Interviewer: What is the target?

Designer: A post-transcriptional regulator from Priestia koreensis, possibly just one domain of it. The binder is a nanobody. All structures and outcomes here are computed predictions, and none is an experimental measurement.

Interviewer: The target sequence is MPMYEEDYKRLLPVIQSKVEEFKLFGYGHVEFEEIWSFLCNKKWKKEKAVPPLYQAVNDVLSTKISDVMNYMTMESFKSSASTKMSDLGDLSDLFS

The starting nanobody, numbered sequentially rather than by an antibody scheme, is EVQLVESGGGLVQAGGSLRLSCVASGIISIFSLLAWYRQPPGNERDWVATIPTTHETYADSVKGRFTVSRDNAKNTLYLQMNSLEPEDTATYYCWDHRNDIWGQGTLVTVSS

Where is the site?

Designer: On a mostly helical surface. It includes the target's acidic E31, E33 and E34, the stretch from W36 to A49, residues near the N-terminus such as Y4 and Y8, and a helix carrying Y71, M72 and E75.

Interviewer: What does S29K do in the nanobody's CDR1?

Designer: It is predicted to impair binding. Lysine, like serine, only grazes the target's E34, forming no salt bridge. Binder H55 gains a hydrogen bond to the target's E47 backbone, so the contacts leave the decline unexplained.

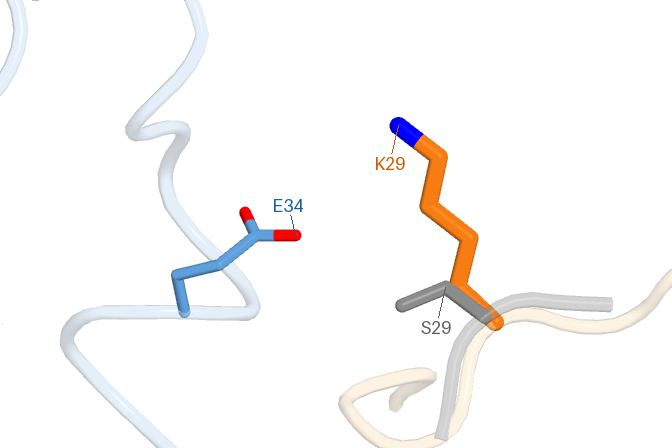
S29K beside target E34, with the old side chain gray, the new one orange and target residues blue. Here and below, any dashes link polar atoms that lie close in one sampled model; a bond that most other predictions lack is treated as absent in the text.

Interviewer: What about I30L/P52V/H55W, across CDR1 and CDR2?

Designer: This variant is predicted to be helpful and becomes the parent sequence. Tryptophan gives up histidine's hydrogen bond to the target's K48 backbone but spreads its larger ring over C40, W44, K48 and A49. V52 rests against target W36 and S37, while L30 keeps E75 and loses S79. The binder's backbone at 52, 54 and 55 now hydrogen-bonds to target N41, and binder T53 bonds to S37. CDR2 seems better seated, though no single change can claim the credit.

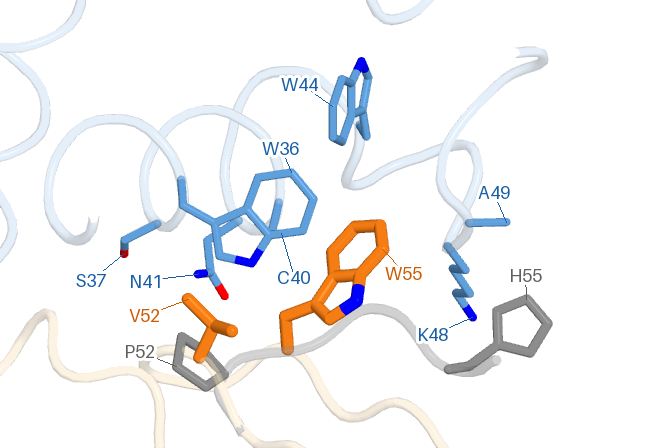
H55W and P52V near target W36, N41, W44 and K48, with the old binder laid onto the new pose.

Interviewer: And S32G/T54I/T57V?

Designer: It is predicted to be very harmful, yielding no reliable complex. Binder S32 and T57 had little contact, but T54's hydroxyl bonded to target N41, which isoleucine's side chain cannot do. Glycine may also loosen CDR1.

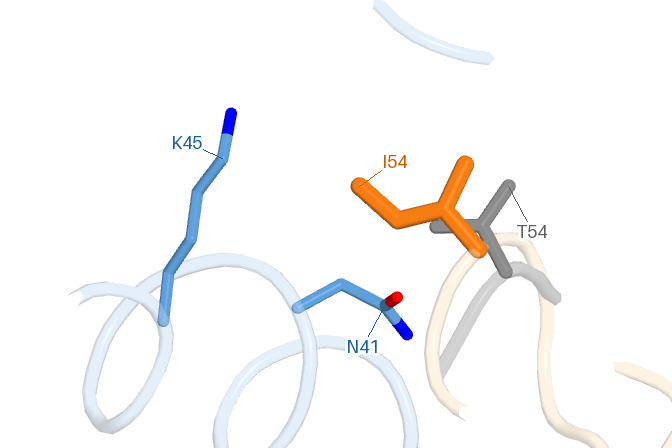
T54I near target N41 and K45, with the variant laid onto the earlier design's pose.

Interviewer: How does S29R/L33D/V52T fare?

Designer: Binding is predicted to be severely impaired, and the placement becomes uncertain. Binder L33 lay against target Y8, and V52 against W36 and S37. Both become polar, and aspartate brings negative charge toward the target's E33, a plausible source of trouble.

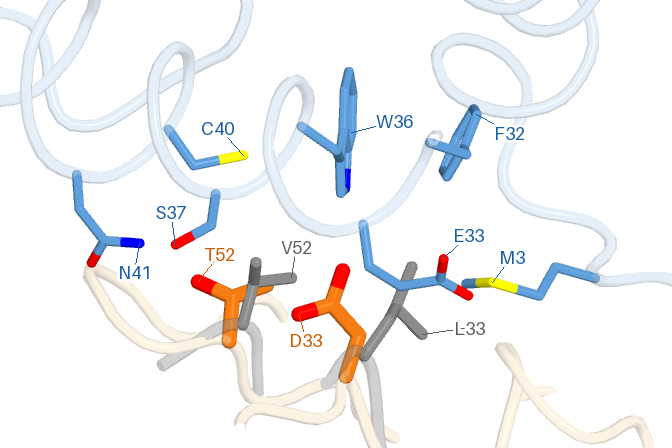
L33D and V52T near target F32, E33, W36 and S37, with the variant laid onto the earlier design's pose.

Interviewer: What happens with W55Y/T57Y in CDR2?

Designer: The pair is predicted to impair binding greatly. Y57 reaches target Y4, where threonine had no stable partner, and Y55 hydrogen-bonds to the target's K48 and A49 backbone. But Y55 loses tryptophan's packing against W44 and A49, which may matter more than the new bonds.

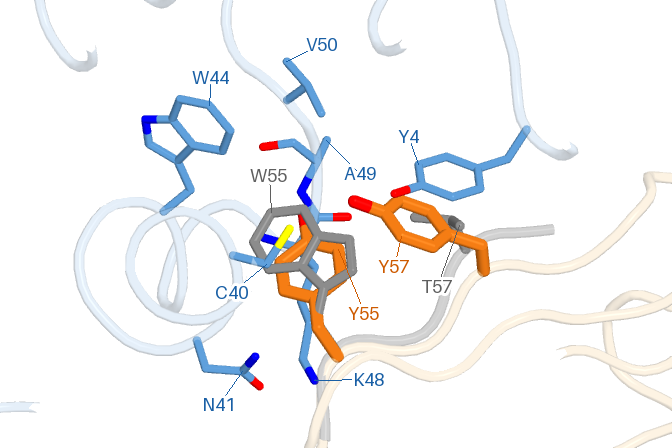
W55Y and T57Y with target Y4, C40, W44, K48 and A49.

Interviewer: And L30I/W55I/T57I?

Designer: That is predicted to be highly harmful, with no dependable binding arrangement. Position 30 merely regains its starting residue and T57 had no lasting contact, so I suspect position 55, where isoleucine is too small to cover the target from C40 to A49 as tryptophan did.

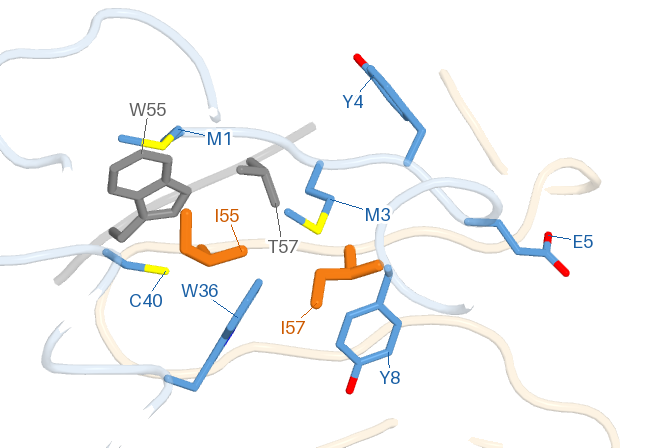
W55I and T57I with target M3, Y4, W36 and C40.

Interviewer: What does T54H do alone?

Designer: It is predicted to improve binding, and joins the parent sequence. Threonine's side-chain bond to target N41 goes, but the backbone bond stays. Histidine leans on N41 and hydrogen-bonds to target E75, probably helping by linking two helices.

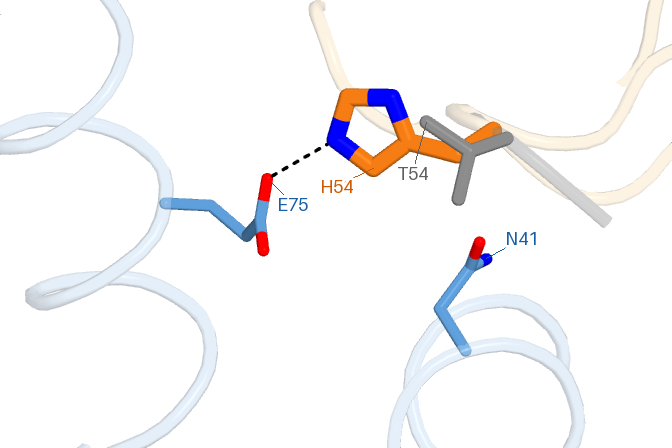
T54H with target N41 and E75.

Interviewer: What about S32A/L33I in CDR1?

Designer: These changes are predicted to be helpful and are carried forward. In the parent sequence, L33 only brushes the target, whereas isoleucine nestles against Y4, F32, E33 and W36. A32 loses serine's faint contact with target E33. The branched side chain's fit among aromatic rings is the likelier cause, though it isn't isolated.

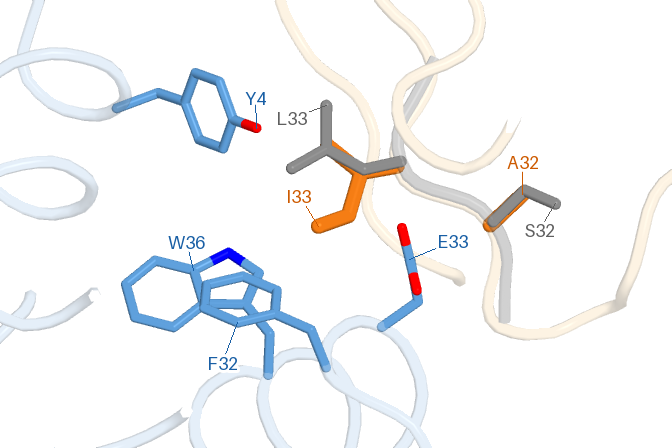
L33I and S32A with target Y4, F32, E33 and W36.

Interviewer: In CDR3, what is the effect of R98H?

Designer: The change is predicted to be harmful. Arginine forms salt bridges with the target's E31, E33 and E34. Shorter and mostly uncharged, histidine retains the backbone bond and packing at E33 but none of the bridges, which likely explains the loss.

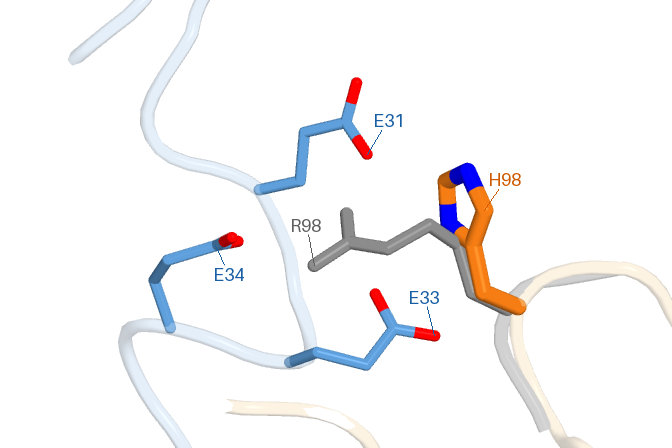
R98H with target E31, E33 and E34.

Interviewer: And F31L/H97N/R98K?

Designer: Together they are predicted to impair binding sharply. L31 loses phenylalanine's contact with target M72. N97 preserves hydrogen bonds to target Y8 and E33 but not the ring's packing against Y8 and F32, and K98 bridges only to E31. Binder I33 gains a backbone bond, but binder D96 now sits near the like-charged target E33. Several losses may add up.

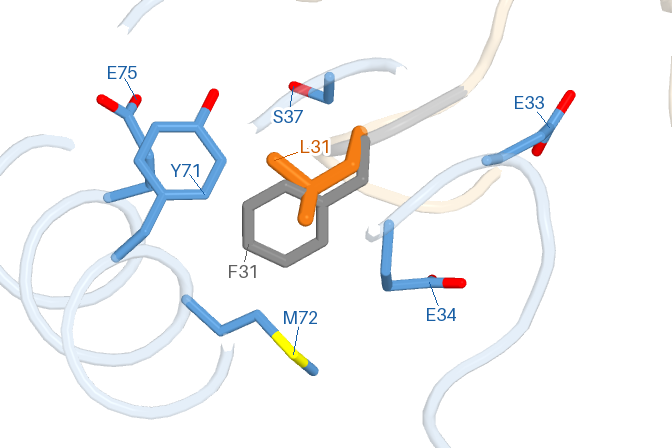
F31L with target E34, S37, Y71, M72 and E75.

Interviewer: What about H97M by itself?

Designer: It is predicted to be very harmful. Methionine still touches target Y8, but loses F32 and the hydrogen bonds to Y8 and E33. Binder I33 also loses F32, R98 loses its bridge to E31, and D96 approaches target E33. Histidine appears to position its neighbors too.

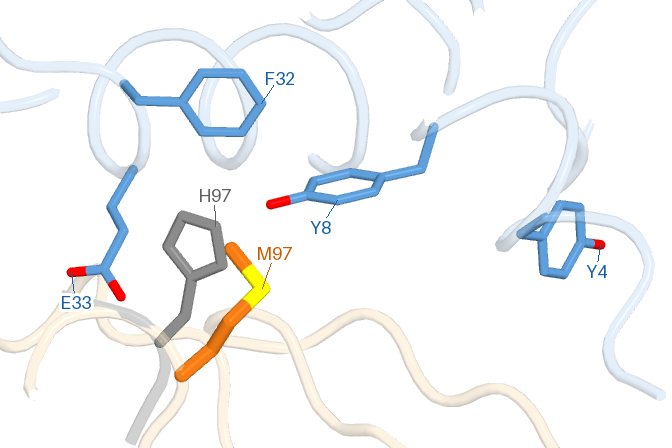
H97M with target Y4, Y8, F32 and E33.

Interviewer: How does H54D/W55R compare?

Designer: This variant is predicted to impair binding. D54 gains a salt bridge to target K78 but faces E75 with a like charge, where histidine had a hydrogen bond. R55 bonds to the target's backbone at C40, W44 and E47, yet of tryptophan's packing partners keeps only C40. The polar gains apparently fall short.

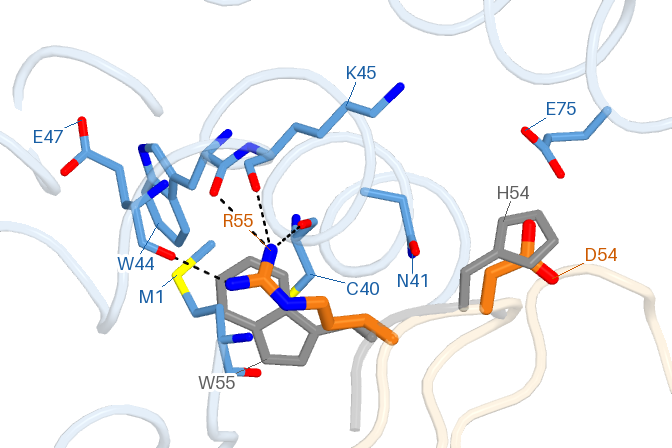
W55R and H54D with target C40, N41, W44, E47 and E75.

Interviewer: And I33Y/V52F/R98K?

Designer: It is predicted to be severely harmful, giving no trustworthy bound structure. Binder I33 and V52 both fit against target W36, so two bulky rings may crowd that spot. Lysine may also cover the glutamates less fully than arginine.

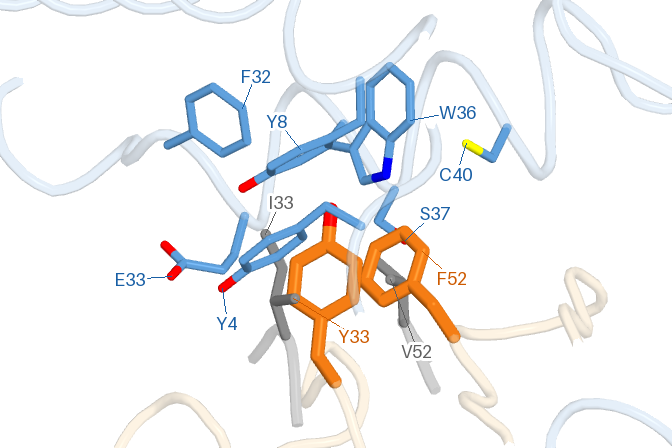
I33Y and V52F with target Y4, F32, W36 and S37.

Interviewer: What comes of W55G/R98K?

Designer: Binding is predicted to be greatly impaired. Glycine removes all of tryptophan's packing and just skims target N41, while binder H54 loses its backbone bond there. K98 keeps a bridge to target E31, but not to E33 or E34. Both CDR2 and CDR3 seem to lose their hold.

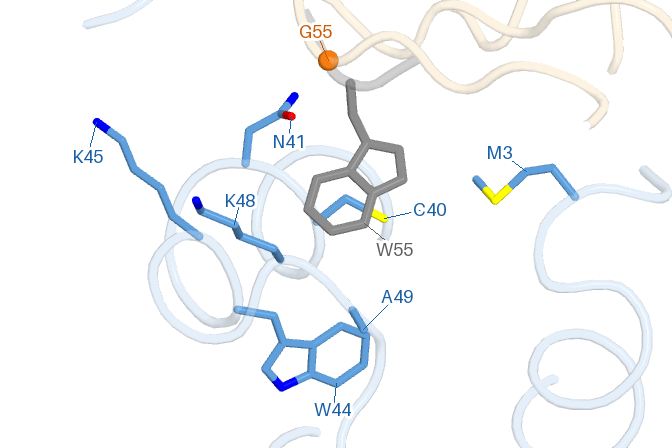
W55G with target C40, N41, W44, K48 and A49.

Interviewer: What does I33K do?

Designer: The change is predicted to be highly harmful. Lysine gains a salt bridge to target E5, contact with Y8 and a backbone bond to E33, but abandons isoleucine's fit against Y4, F32, E33 and W36. Binder D96 also nears target E33. Nonpolar fit seems worth more here than a charge pair.

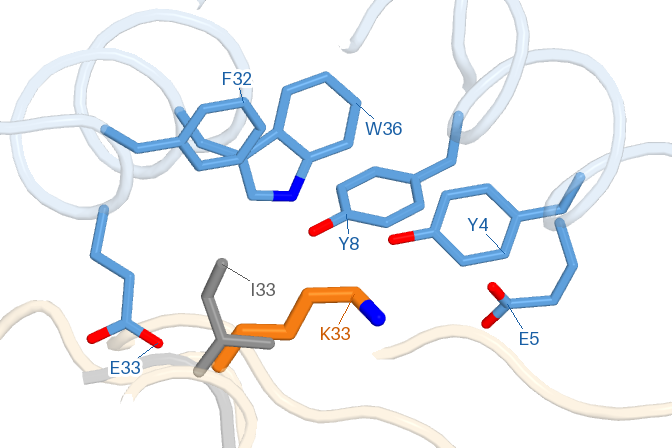
I33K with target Y4, E5, Y8, F32 and W36.

Interviewer: And F31W/T50I/R98L?

Designer: They are predicted to impair binding drastically, leaving the docking unresolved. Leucine cannot make arginine's salt bridges, tryptophan may overfill phenylalanine's place by target Y71 and M72, and isoleucine alters binder T50's contact with Y4. Their shares can't be separated.

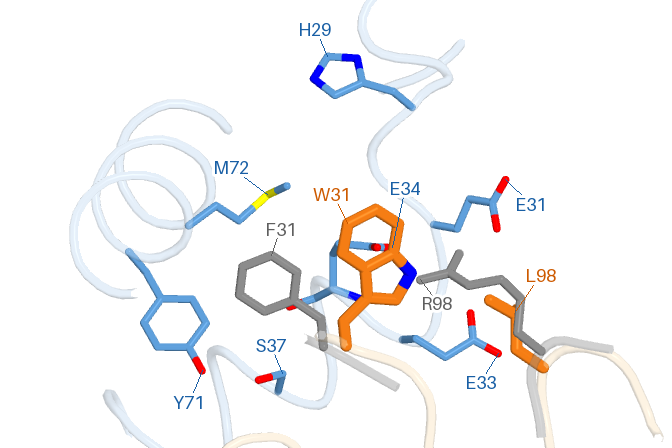
F31W and R98L near target E31, E33, E34, Y71 and M72, with the variant laid onto the earlier design's pose.

Interviewer: Which design is best overall?

Designer: The one carrying I30L/S32A/L33I/P52V/T54H/H55W, predicted to bind far better than the start, with a confidently modelled interface. Its sequence is EVQLVESGGGLVQAGGSLRLSCVASGIISLFAILAWYRQPPGNERDWVATIVTHWETYADSVKGRFTVSRDNAKNTLYLQMNSLEPEDTATYYCWDHRNDIWGQGTLVTVSS

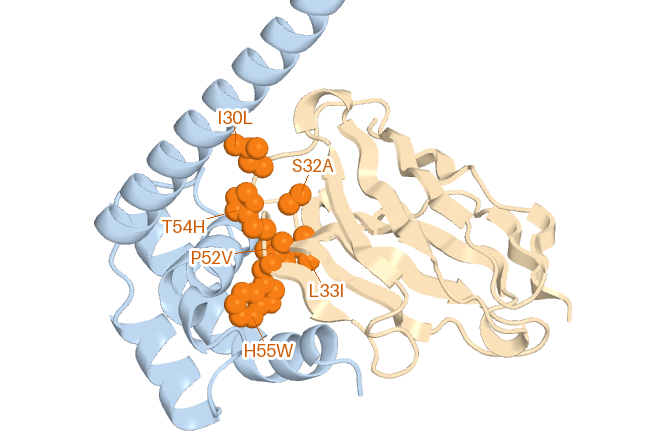
The final complex, target pale blue and binder pale orange, with side chains that differ from the start as orange spheres.

Interviewer: So what does this target want from a binder?

Designer: The predictions favor arginine at binder position 98 for the glutamate cluster, and histidine at 97 for hydrogen bonding and packing at target Y8. They favor compact nonpolar residues, I33 and V52, around target W36, and phenylalanine at 31 against Y71 and M72. In CDR2, they favor tryptophan at 55 across C40 to A49, histidine at 54 reaching E75, and backbone bonds to N41. Support for positions 31, 52 and 55 comes only from combined changes. The predictions argue against charge at 33, bulky rings beside W36, a smaller residue at 55, and trading broad packing for extra polar bonds.